# Side-chain changes in a minibinder against a bacterial ERCC4 domain-containing protein

The starting design is an 87-residue helical minibinder that lays its second and third helices against a loop-rich face of a bacterial ERCC4 domain-containing protein.

Target sequence: MMNEPVDMVTLVRDLPSRPRGRACIVLTHEYGGQKEWAAELGRQTRSEHIDLLELFTQEKTLGDKVVQFLVPKLFDFLESRSQAPVLIVSGMEFLKATWTGQSNAVKQFASRIQTWNKNPCLLFVLQYDKILATYDFGKRHQYTYIVDQRETLAP

Starting binder: MSERVKSLVAEAEKLIREARRLAREAGDRRALRIVEWAARELEDMIEEVEDDSESRREQKEEVAEYLLKDINSDLEKLIRELRRRLQ

Binder residues E41, D70 and D74 form salt bridges around target R20, while L67 and I71 pack against it. Helix 2 runs along the target loop from G138 to Y143, and helix 3 covers target Q114 and T115 and reaches target D136. Below, residues belong to the binder unless marked as the target's.

All structures here, and every gain or loss, are computational estimates rather than measurements. Each design is built on and compared with the parent sequence, meaning the best one so far.

## Around target R20 and Y143

Against the target, the W37M plus E41H variant is predicted to perform far worse than the parent sequence. On helix 2, W37 lies against target P19, Q142 and Y143, E41 pairs with target R20, and both hydrogen-bond to target Y143. The variant has no reliable bound structure. Methionine lacks the indole ring and histidine the negative charge, so either could be responsible.

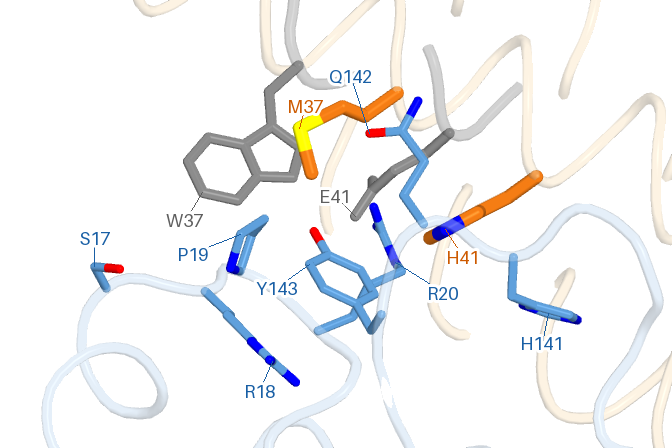
W37M and E41H near target P19, R20, Q142 and Y143, with old side chains in gray, new ones in orange and target residues in blue. The close-ups each come from a single predicted structure, whose polar contacts are dashed; the description keeps to bonds found in a majority of the models.

With D70G on the binder, predicted affinity falls sharply relative to the parent sequence. D70, on helix 3, forms a salt bridge with target R20 and a hydrogen bond with target N117. Glycine can supply neither and may also loosen the helix, which could be why no convincing complex emerges.

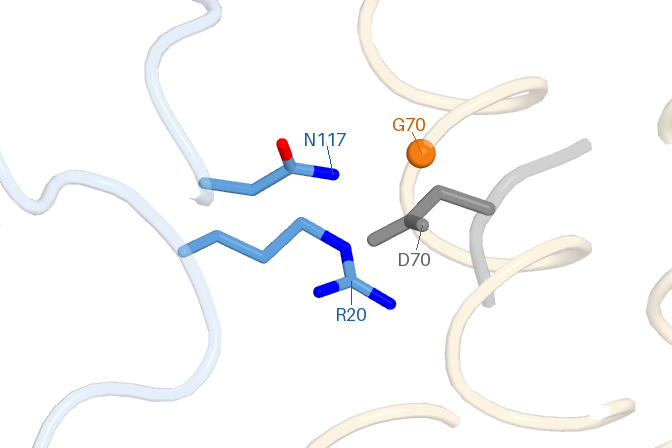
D70G beside target R20 and N117.

Following W37R and D70I, the modelled complex is much less stable. These changes remove both the ring against target P19 and an acid at target R20, and add a positive charge near an already basic loop. The binder's placement becomes uncertain, and the two effects cannot be separated here.

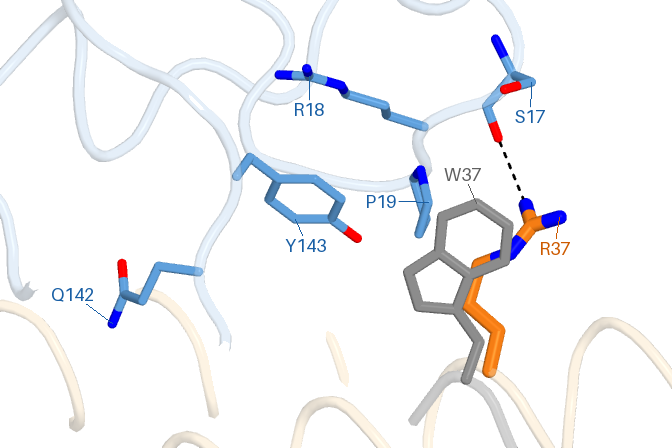
W37R with target R18, P19, Q142 and Y143.

## Helix 3 at target D136

K60A, applied to this binder, is expected to yield a far looser binder. K60 forms a salt bridge with target D136, an acid that also lies close to the binder's E48. There is no trustworthy alanine complex to inspect, but the lysine plausibly helps offset that crowding of negative charge.

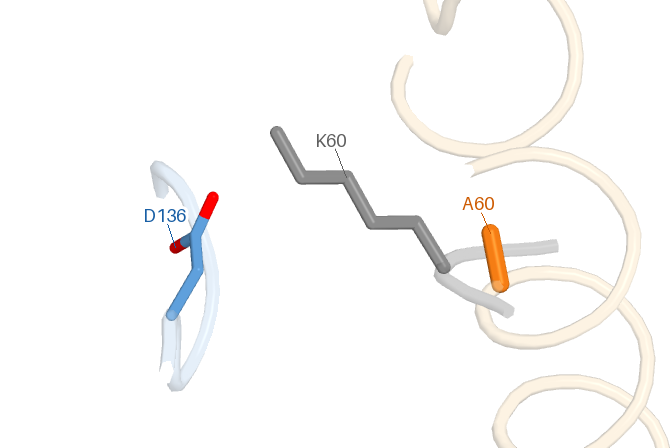
K60A opposite target D136.

## Facing target R140, N117 and Q142

The design with D44E and D70Y performs far worse than the parent sequence in the prediction. D44 on helix 2 rests against target R140, and glutamate keeps its charge but lengthens it. Tyrosine at 70 puts a bulky neutral ring where a short acid meets target R20 and N117. Either may fit badly, and their new contacts are unresolved.

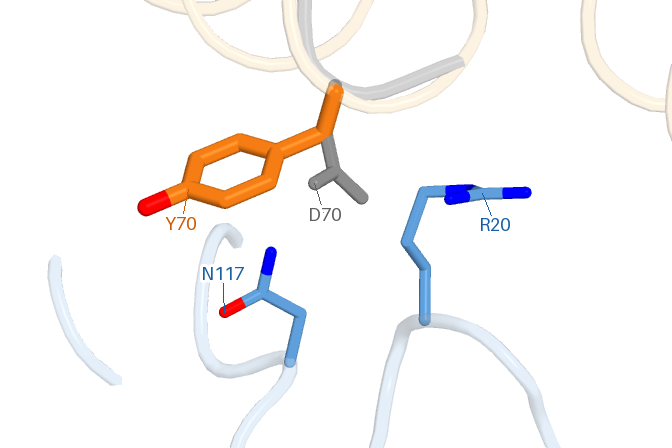
D70Y near target R20 and N117, with the variant overlaid on the parent's pose.

With R40K on helix 2, computed affinity rises greatly. R40 only grazes target Q142, and K40 has no persistent contact with the target, so the contacts do not explain the gain. R40K is carried forward in the new parent sequence.

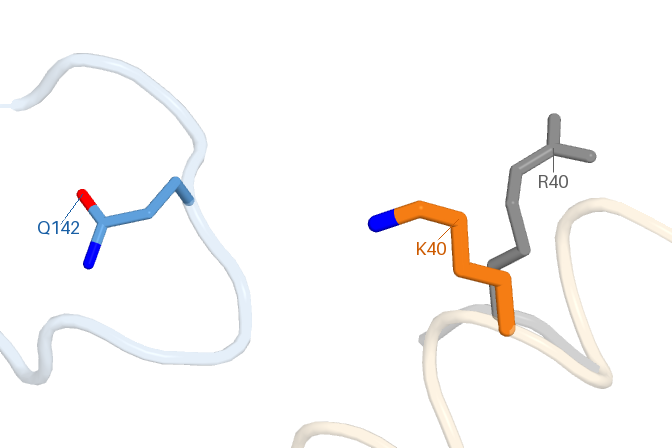
R40K next to target Q142.

## Along target Y135, D136 and the Q114 helix

After E48A and Q59W, the complex is predicted to be much less stable, with no dependable binding geometry. Alanine removes the like charge near target D136, but also most of the side chain that touches target G138. On helix 3, tryptophan replaces a glutamine that packs against and hydrogen-bonds to target Y135. Lost packing, added bulk or both could account for the drop.

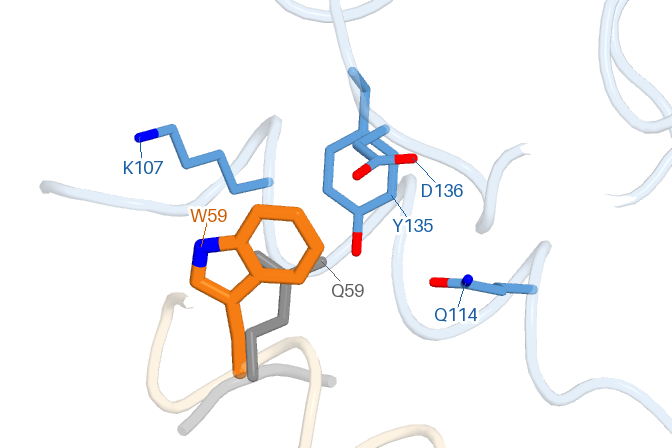
Q59W among target K107, Q114, Y135 and D136.

V63Y yields a looser binder in the model. Like valine, the tyrosine on helix 3 contacts target Q114 and T115, and it adds a hydrogen bond to target Y145. Y66 also gains hydrogen bonds to target N117 and the backbone of target T115, but L67 loses its packing against target R20. The larger ring may shift the helix at a cost the new bonds do not repay.

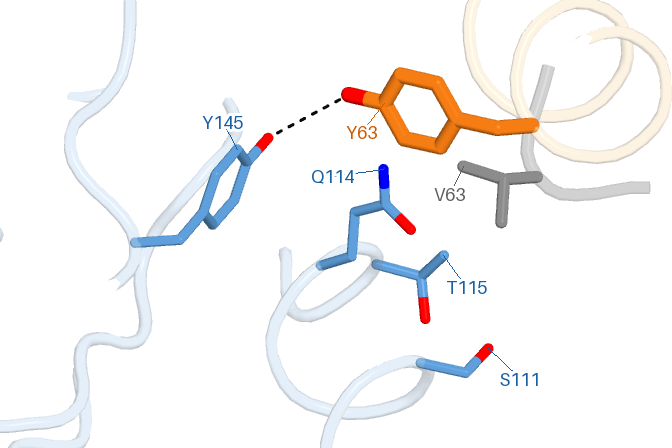
V63Y with target S111, Q114, T115 and Y145.

Against the target, the R56F plus D74Q design is expected to perform far worse than the parent sequence. On helix 3, R56 lies against target D136 and D74 pairs with target R20. No clear bound arrangement results. Each change neutralizes a residue facing an opposite charge, so lost attraction at either site is a reasonable guess.

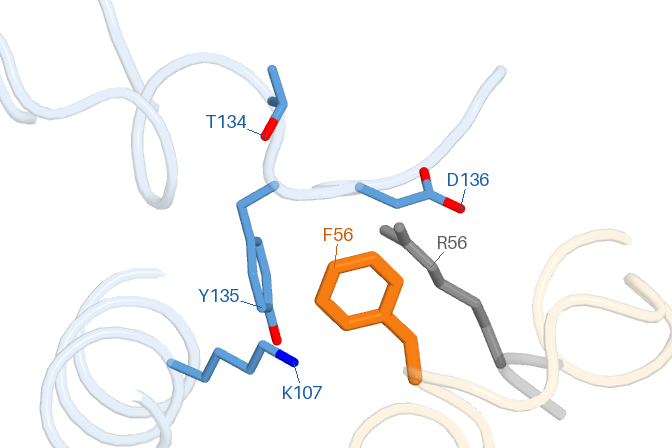
R56F near target K107, T134, Y135 and D136.

With D44N and Y66Q on the binder, modelled affinity drops steeply. Asparagine keeps roughly the shape of D44 but loses the charge beside target R140, while glutamine removes the ring that covers target T115. The complex is too uncertain to show which matters more.

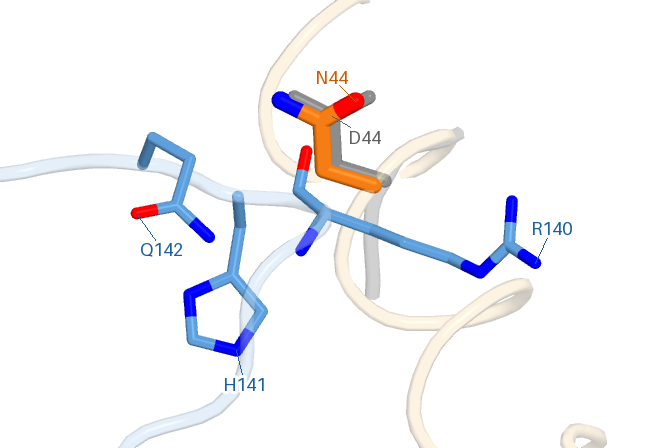
D44N by target R140, H141 and Q142, with the variant superimposed on the parent's pose.

## The acids flanking target R20

Following D70I alone, the computed complex is far less stable and has no well-defined pose. Isoleucine cannot reproduce the salt bridge to target R20 or the hydrogen bond to target N117. Together with the glycine result, this suggests that the site needs the carboxylate, and that filling the space is not enough.

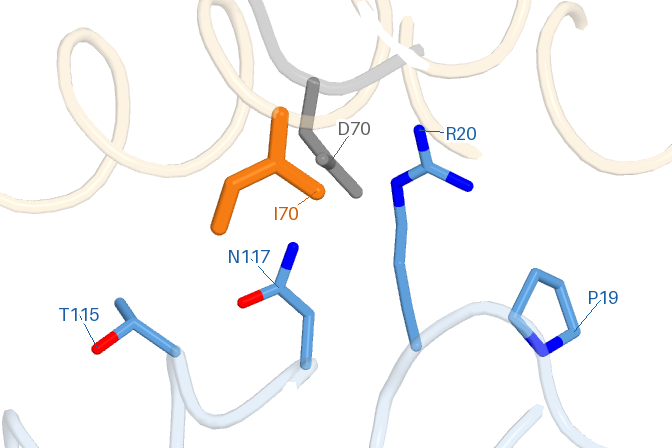
D70I with target P19, R20, T115 and N117.

E41W and Y66N together give what is predicted to be a much looser binder. Tryptophan replaces the acid linking target R20 and Y143, and asparagine takes away the aromatic surface against target T115. Both losses look costly, though there is no credible bound model to apportion them.

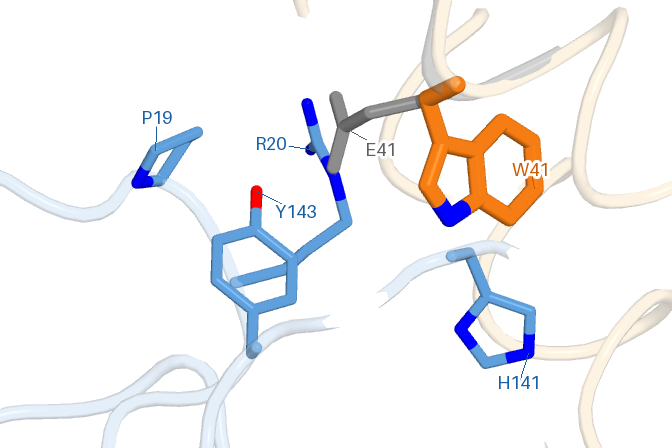
E41W near target P19, R20, H141 and Y143, with the variant placed on the parent's pose.

The design with E41D and D51E is predicted to perform better than the parent sequence. The shorter D41 keeps the contacts with target R20 and Y143 and adds a hydrogen bond to target Q142. Nearby, W37 gains packing against target R18 and a backbone hydrogen bond to target Q142, which K40 now touches too.

Further along helix 2, D51 has no lasting contact, whereas E51 approaches the like charge of target D136, and E47 loses its salt bridge to target R140. A closer fit around position 41 may outweigh these costs, but neither change is tested alone. Both are carried forward.

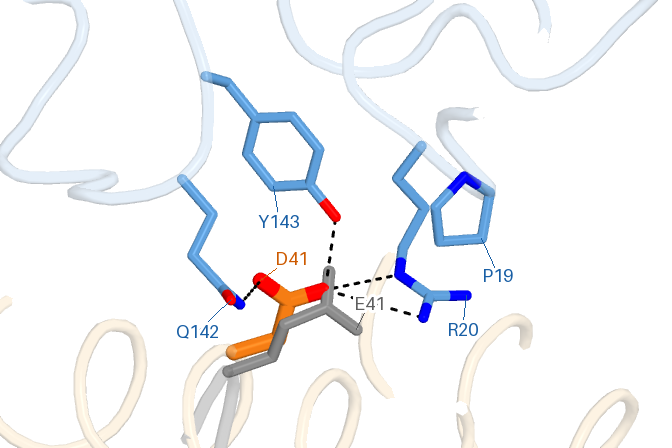
E41D with target P19, R20, Q142 and Y143.

## Helix 2 and the target loop from K139 to Y143

With M45I and D52A on the binder, predicted affinity increases. M45 only brushes target R140, and neither I45 nor loop position 52, before or after, holds a steady contact. The effect therefore seems indirect: E47 regains its packing and salt bridge with target R140, and E48 hydrogen-bonds to that residue's backbone, while D44 loses its hydrogen bonds to target H141. Both changes join the parent sequence.

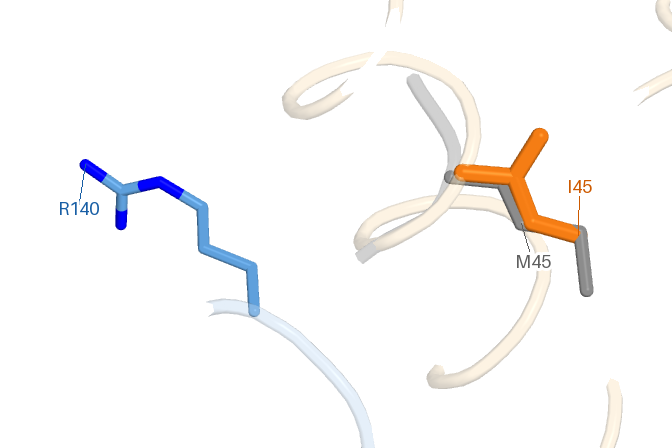
M45I near target R140.

Following D41T, the modelled complex is much less stable, and the binder cannot be placed reliably. D41 pairs with target R20 and hydrogen-bonds to target Q142 and Y143. Threonine is small and polar but neutral. Since glutamate and aspartate both support the interface, the missing charge is the likely cause.

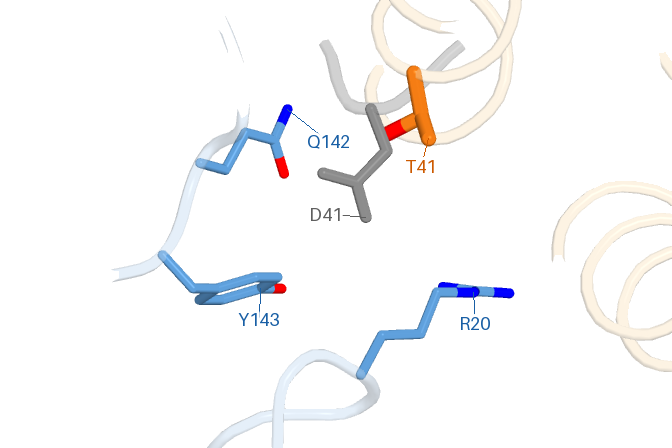
D41T with target R20, Q142 and Y143.

K40E and D44E, applied together, are computed to yield a looser binder. E40 still touches target Q142, but E44 only skims the target loop where D44 packs against target R140 and H141. E47 loses its hold on target R140, and E48 its hydrogen bond to that backbone, although K60 gains packing against target D136. The longer acid may displace the loop, but the charge reversal at 40 could also contribute. Neither change is kept.

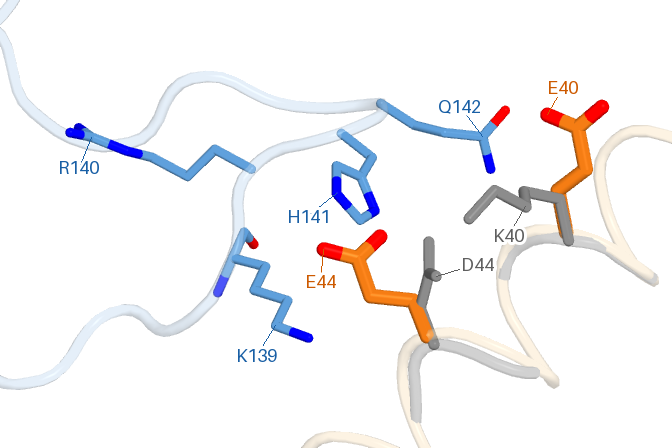
K40E and D44E along target K139, R140, H141 and Q142.

## The whole interface

The best design overall carries R40K, E41D, M45I, D51E and D52A, and is predicted to bind far better than the start. In its confidently modelled complex, E51 forms a salt bridge with target R140, as R56 does with target D136.

Final binder: MSERVKSLVAEAEKLIREARRLAREAGDRRALRIVEWAAKDLEDIIEEVEEASESRREQKEEVAEYLLKDINSDLEKLIRELRRRLQ

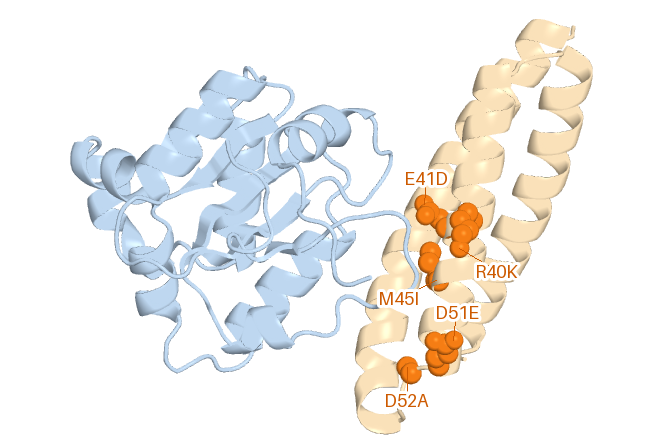
The final complex, with the target in pale blue, the binder in pale orange and side chains that differ from the start as orange spheres.

The predictions favor a binder that surrounds target R20 with acids at 41, 70 and 74, backed by hydrophobic L67 and I71. Single changes make the clearest case for acids at 41 and 70, and for lysine at 60 opposite target D136. They also favor compact valine over tyrosine at 63, and lysine over arginine at 40, though the contacts give no reason for the latter.

With less certainty, because the evidence comes from paired changes and contacts, they favor aromatics at 37 and 66, polar Q59, basic R56, and a short acid at 44 with further acids along helix 2 facing target R140. The changes to avoid are those that neutralize the charge pairs or add bulk where a small side chain already fits, even when that bulk brings new hydrogen bonds.